# Shaping a minibinder for a DUF302 protein

The target is a DUF302 domain-containing protein from Cyanophyceae.

Target sequence: MSYEEWHSAKSGYKSVLENIPRLGHTYLAHMPWLIDQIIESKYALIFFPGRSHMNLFIQPTFELDIDEHYWIVIHPKASWFTLHYCYLDGEDIFTYDEYKVVLKEVKNLLLKLMERLEQWKLENLPI

Starting minibinder: MKLDRELIYEGDNDKVYVGKDEDGKYYTVIAFINGDKVLELVYDITEEELESFYEVSDYWRKQ

Co-folded model of the target and the binder:
């Protein structure tokens, strides 16, 4: 199950923040809290984290397949989050919807995007 | 190779670059590549954020 992976991702962000204290003034400082919101939801058992540099991926499976999967990317900026909902529009066209949100808005947006991703996963991937 | 993009992190499914446009403004790119198919997520970044990007890259390099 993916629960251990979410805790590992959280620890990775905490380690970065401990080693680079000036990031405490950026939205990267809120990533452990955001991961806790996922851990406290049903989605921690449905999705898997990916990490790339500062970015968190929310993946439908342990390994991401960019040719077939939809997924979410969360990019912490200095004073907001940029979220991308990544999908395929046609056979060869990778695209995304983009959202820029502040801290007080991000939980509700993320829950809506994860609901959308869950519906896609149920319809398109084997259980 | 001396281009406008510098590879700063390599993940399982993607590569992360920083770059500089013609006006001297910095950006970061997450590039997902599978064969000939490419998705790029591009984010404008400030000079302050650029410094942070390099520090995070250095941190991961030491791990």
């Amino acid at each position: 199950m993916s629960y251990e992976e979410w805790h590992s991702a959280k620890s990775g962000y905490k380690s970065v923040l401990e080693n680079i204290p000036r990031l405490g003034h950026t939205y990267l400082a809120h990533m452990p809290w955001l991961i806790d919101q996922i851990i406290e939801s049903k989605y921690a058992l449905i999705f898997f984290p990916g990490r790339s540099h500062m970015n968190l991926f929310i993946q439908p499976t342990f390994e991401l397949d960019i040719d077939e999967h939809y997924w979410i990317v969360i990019h912490p900026k200095a004073s907001w989050f940029t979220l991308h909902y990544c999908y395929l529009d046609g056979e060869d066209i990778f695209t995304y919807d983009e959202y820029k949100v502040v801290l007080k808005e991000v939980k509700n947006l993320l829950l809506k995007l994860m609901e959308r991703l869950e519906q896609w996963k149920l319809e398109n991937l084997p259980i | 190779m001396k281009l406008d993009r510098e590879l700063i992190y390599e993940g399982d499914n993607d590569k992360v670059y920083v770059g500089k446009d013609e006006d001297g403004k910095y950006y970061t790119v997450i590039a997902f590549i599978n064969g000939d198919k490419v998705l790029e997520l591009v984010y404008d970044i400030t000079e302050e954020e650029l410094e942070s990007f390099y520090e995070v890259s250095d941190y991961w390099r030491k791990q």

All structures and outcomes here come from comparing computed predictions, not from measurements.

## The binder's helix and the loop leading into it

Do Ile8 to Lys, Glu48 to Gln and Tyr59 to Ile together undermine the starting binder? Its Ile8 rests on the target's His53, Glu48 grazes the target's Arg22, and Tyr59 lies against the target's Ser15, Val16 and Asn19, hydrogen bonding to the serine. Yes, predicted binding suffers badly. The mutant cannot be placed reliably on the target, and no single substitution can take the blame.

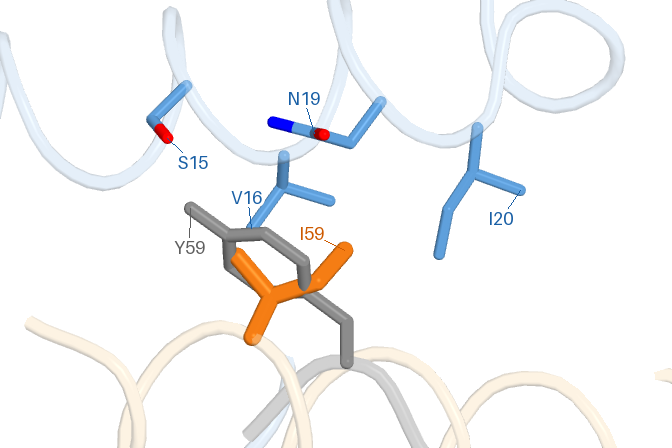
Tyr59 to Ile, with the old side chain in gray, the new one in orange and the target's Ser15, Val16, Asn19 and Ile20 in blue. Here and below, any dashes link polar atoms that lie close in one sampled model; the description keeps to bonds found in a majority of the models.

How does Phe53 to Asp rate, given that this binder ring touches the target's His53, Met54 and His75? Harmful, most likely. Aspartate hydrogen bonds to His53 but loses the packing, and a negative charge may sit poorly beside methionine.

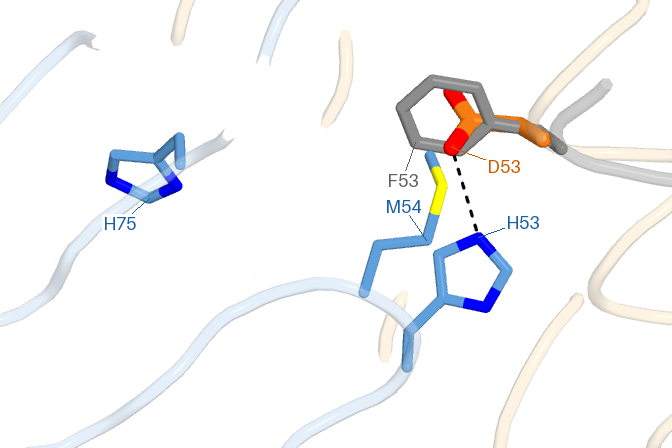
Phe53 to Asp beside the target's His53, Met54 and His75.

What should we expect from Ile45 to Leu, at a binder loop position that only brushes the target's Lys77? Probably unchanged binding. Leucine makes equally little contact, and the starting design remains the running best.

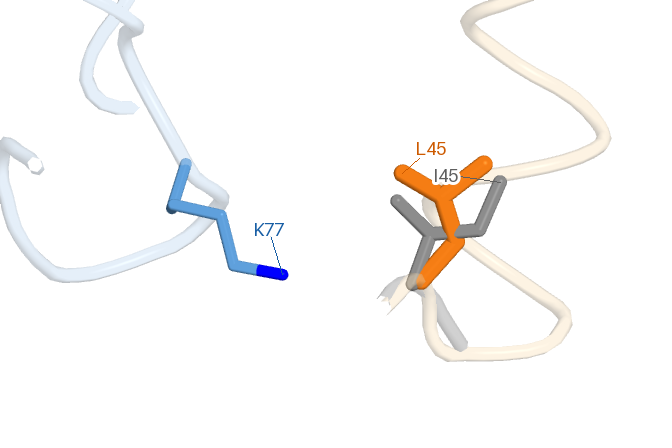
Ile45 to Leu near the target's Lys77.

## Where strands meet strands

Suppose we change the binder's Ile30 to Leu, where its third strand meets the target's Asn55. Would that be an upgrade? Yes, a predicted upgrade, and it becomes the running best. Leucine keeps Asn55 and also reaches the target's Phe57 and Val73. Branching farther from the backbone seems to fit this hydrophobic patch better.

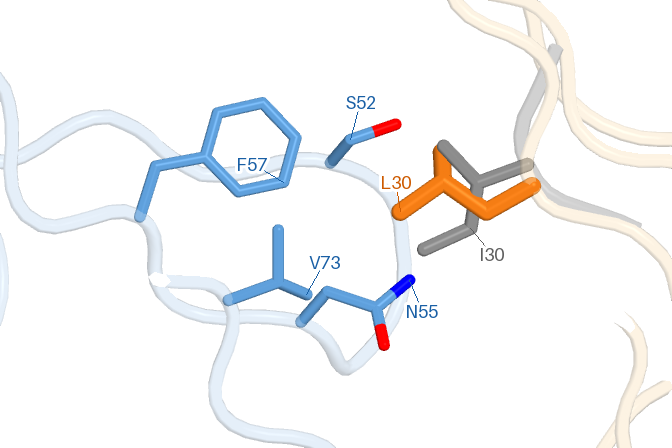
Ile30 to Leu among the target's Ser52, Asn55, Phe57 and Val73.

Does Tyr43 to Val undermine the running best? This tyrosine, on the binder's fourth strand, covers the target's His75, Thr82 and His84 and hydrogen bonds to His84. Yes, modelled binding falls sharply. Valine touches the target's His75 and Lys77, but appears too short to span the site and has no hydroxyl to offer His84.

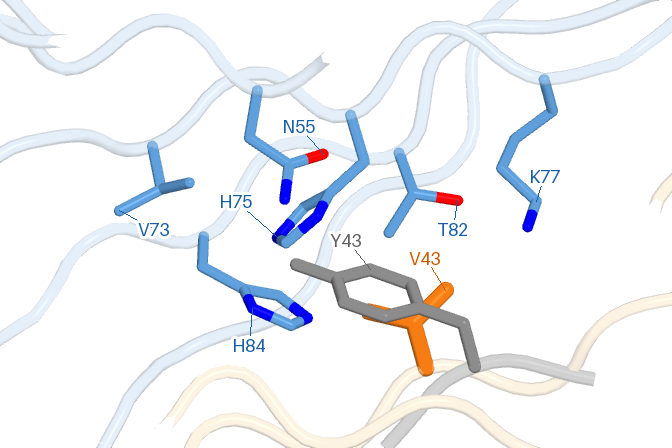
Tyr43 to Val with the target's His75, Lys77, Thr82 and His84.

How does Leu41 to Val rate, on the same binder strand, where leucine nestles against the target's Val73, His84 and Tyr96? Very harmful, most likely. Valine keeps His84 and Tyr96 but loses Val73, suggesting that this position needs reach as well as hydrophobicity.

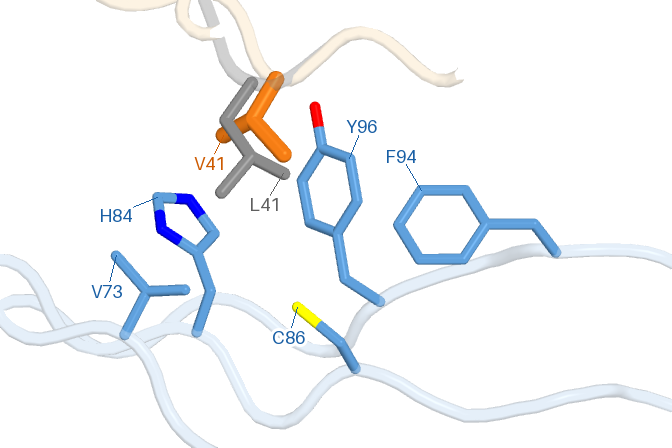
Leu41 to Val facing the target's Val73, His84 and Tyr96.

## Along the helix face

What is the expected result of Glu51 to Ala, at a binder residue that forms a salt bridge with the target's Arg22? Probably unchanged binding. Alanine makes no lasting contact with the target, so the bridge looks dispensable, as charge pairs exposed to water often are.

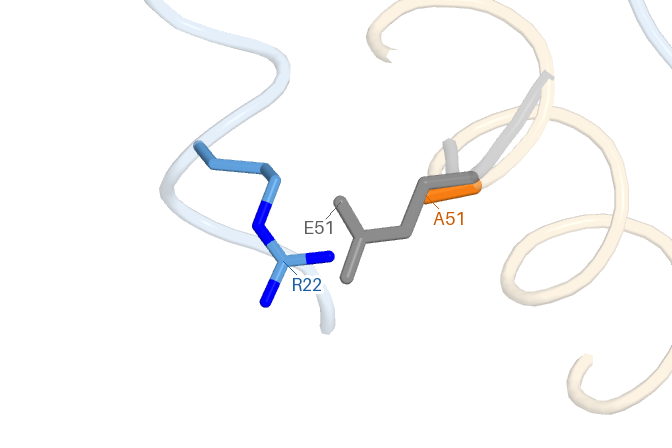
Glu51 to Ala near the target's Arg22.

Would Phe53 to Tyr be an upgrade, with the binder's ring now resting on the target's His53 and Met54? Yes, predicted binding improves, and Tyr53 joins Leu30 in the running best. Tyrosine keeps those contacts and adds packing and a hydrogen bond with the target's His75. Its hydroxyl plausibly gives that histidine a polar partner.

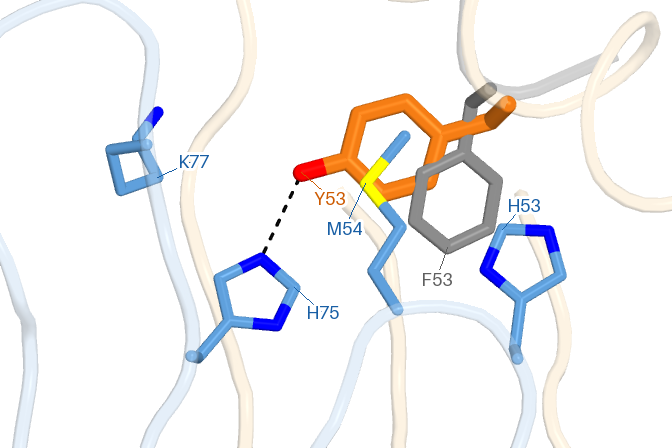
Phe53 to Tyr beside the target's His53, Met54 and His75.

Does Ser52 to Leu undermine the running best, whose serine only skims the target's Arg22, Leu23 and Met54? No, it keeps pace in the predictions. Leucine settles against Arg22 and Leu23, but the added contact brings no clear gain and the substitution is not kept.

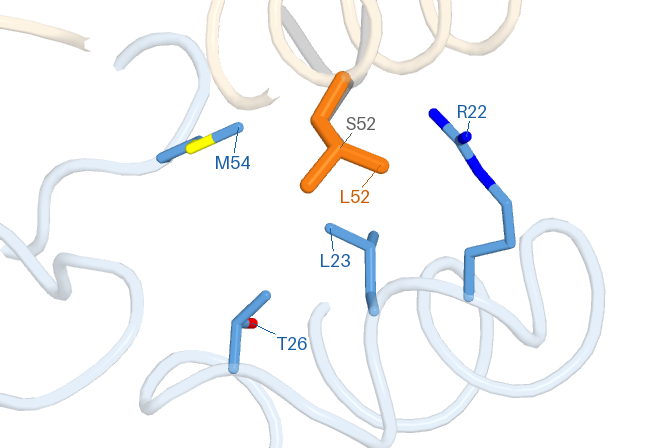
The binder's Ser52 to Leu with the target's Arg22, Leu23, Thr26 and Met54.

How do Asp44 to Tyr, Ile45 to Glu and Tyr59 to Met rate together? The binder's Asp44 makes a backbone hydrogen bond to the target's Lys77, which Ile45 grazes, while Tyr59 sits on the target's Ser15, Val16 and Asn19. Very harmful, most likely. No dependable complex emerges. The earlier triple mutant also replaced Tyr59, which is suggestive but does not isolate a cause.

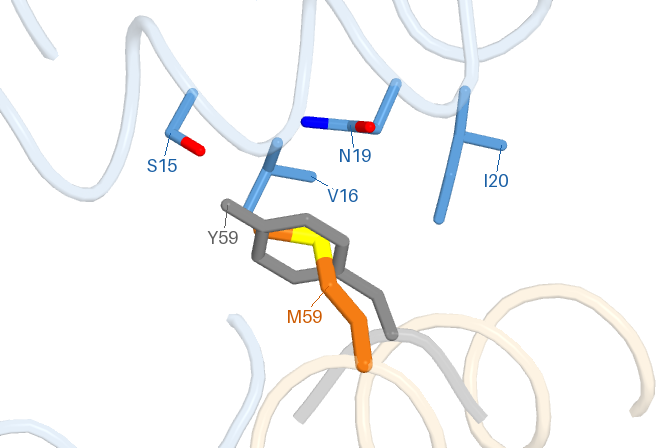
Tyr59 to Met against the target's Ser15, Val16, Asn19 and Ile20.

What should we expect from Ser57 to Ala, where the binder's serine hydrogen bonds to the target's His53? Probably unchanged binding. Alanine loses the bond and hardly reaches the histidine, which other binder residues may already hold well enough.

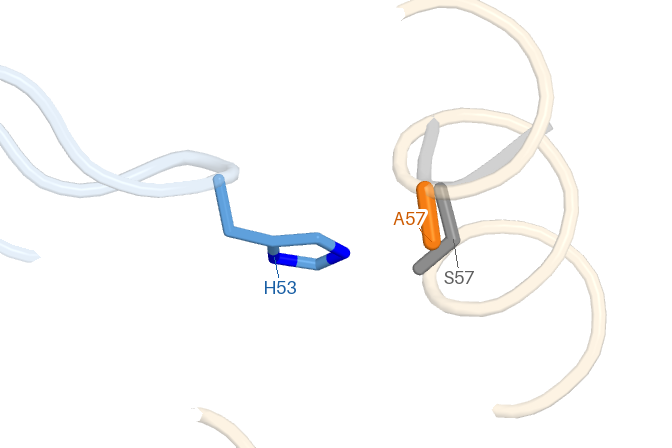
Ser57 to Ala next to the target's His53.

## Across the binder's sheet

Suppose we make Tyr43 to Val with Tyr53 now in the binder. Tyr43 still touches the target's His75, Thr82 and His84, so would the swap be an upgrade? No, a predicted downgrade. Valine again trades Thr82 and His84 for the target's Lys77. A new backbone hydrogen bond between the binder's Val42 and the target's Tyr96 apparently cannot compensate.

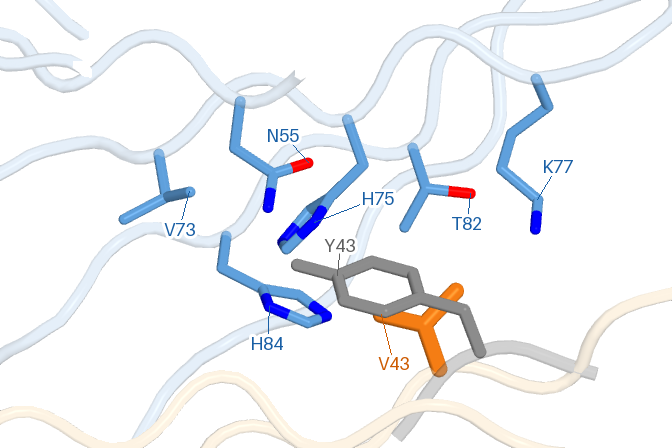
Tyr43 to Val among the target's His75, Lys77, Thr82 and His84.

Does Lys37 to Arg undermine the running best, whose lysine pairs with the target's Asp92 and leans on its Phe94? No, computed binding holds level. Arginine touches both and moves the salt bridge to the target's Asp67. Either positive side chain seems to suit this acidic neighbourhood, and lysine stays.

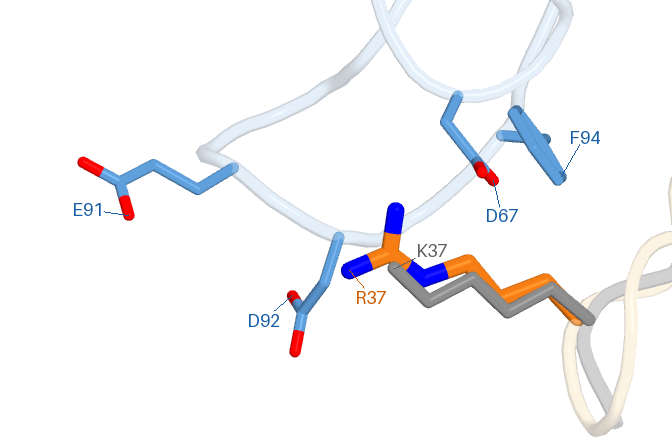
Lys37 to Arg with the target's Asp67, Glu91, Asp92 and Phe94.

How does Tyr9 to Gln rate, where the binder's first strand lies against the target's Ser52 and His53? Neutral, most likely. Glutamine retains only the histidine contact, which suggests the ring contributes little here.

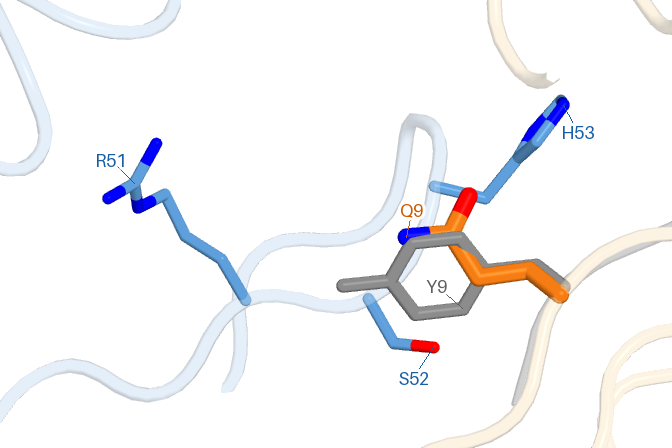
Tyr9 to Gln near the target's Arg51, Ser52 and His53.

## The helix's C-terminal turns

What is the expected result of Tyr59 to Leu alone, at the binder's contact with the target's Ser15, Val16 and Asn19? Probably diminished binding. Leucine keeps Val16 and Asn19 but loses Ser15 and its hydrogen bond. The binder's Trp60 also loses Val16 and a hydrogen bond to the backbone of the target's His53, so tyrosine may help seat its neighbour.

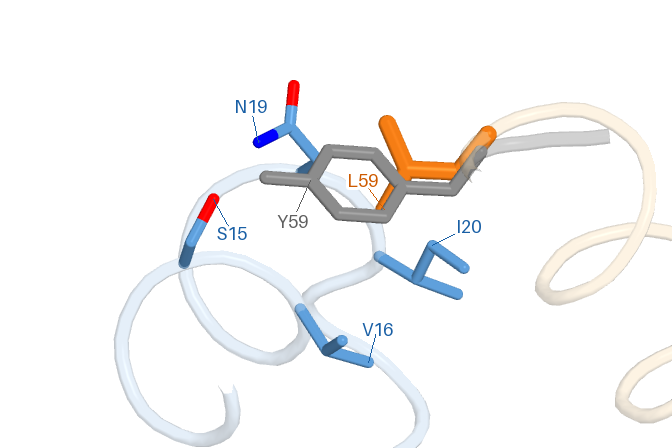
Tyr59 to Leu against the target's Ser15, Val16, Asn19 and Ile20.

Would Val56 to Ala be an upgrade, where the binder's valine presses on the target's His53 and Met54? No, it is modelled as a downgrade. Alanine touches the same residues, so the local contacts do not explain the drop, though a lone methyl group may fill the space less snugly.

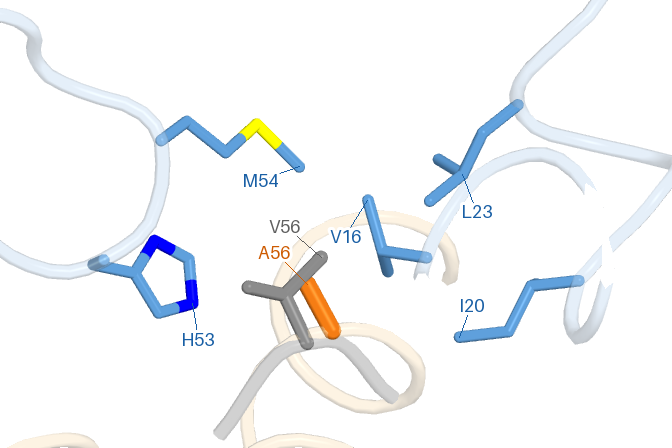
Val56 to Ala with the target's Ile20, Leu23, His53 and Met54.

## The target's sheet and neighbouring loops

Does Leu41 to Arg undermine the running best, whose leucine fits against the target's Val73, His84 and Tyr96? Yes, severely, according to the prediction. Arginine contacts the target's Phe94 and Tyr96, while the binder's Leu30 and Phe32 both lose Val73. A long, charged side chain probably disrupts this hydrophobic cluster.

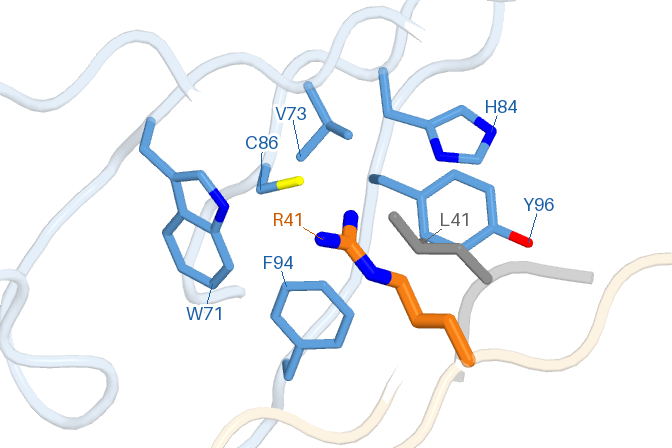
Leu41 to Arg facing the target's Val73, His84, Phe94 and Tyr96.

How do Asp14 to Thr, Asn34 to Lys and Tyr53 to Ser rate together? The binder's Asp14, on its second strand, hydrogen bonds to the target's Ser52. Asn34, on the third, touches the target's Ile66 and bonds to its Asp67, and Tyr53 covers the target's His53, Met54 and His75. Beneficial, most likely, and this mutant becomes the running best.

Thr14 keeps the hydrogen bond and packs against the target's Ser52 and Phe57. Lys34 forms salt bridges with Asp65 and Asp67 in a target loop. Ser53 retains only the backbone hydrogen bond to His53. The new packing and charge pairing may outweigh the lost ring, but no substitution can be credited individually.

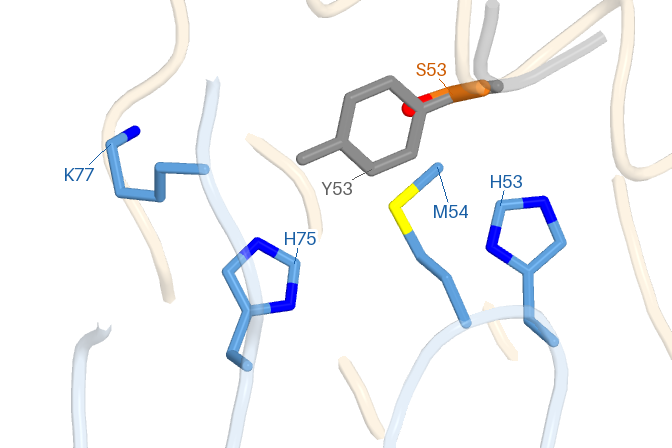
Tyr53 to Ser beside the target's His53, Met54 and His75.

## The whole interface

The best design overall carries Asp14 to Thr, Ile30 to Leu, Asn34 to Lys and Phe53 to Ser, and is predicted to bind far better than the start.

Its sequence: MKLDRELIYEGDNTKVYVGKDEDGKYYTVLAFIKGDKVLELVYDITEEELESSYEVSDYWRKQ

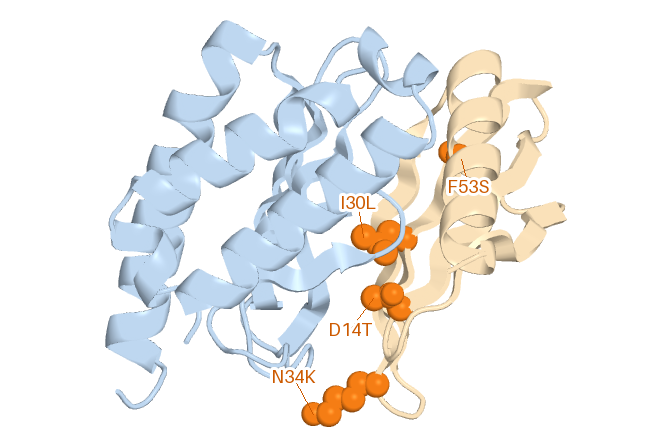
The final complex, with the target in pale blue, the binder in pale orange and side chains that differ from the start as orange spheres.

The predictions favor a hydrophobic binder sheet against the target's strands, with leucine at positions 30 and 41, alongside the untested Phe32, and Tyr43 reaching the target's His84. On the binder's helix, they favor valine's bulk at 56 and a hydrogen-bonding ring at 59. At 53, tyrosine beats phenylalanine, while serine is supported only in company with Thr14 and a positive Lys34 facing the target's acidic loop.

Binder positions 9, 37, 45, 51, 52 and 57 tolerate the single substitutions tried, without predicted gain. The changes to avoid, by these predictions, are smaller side chains at 41, 43, 56 or 59, arginine at 41 and aspartate at 53.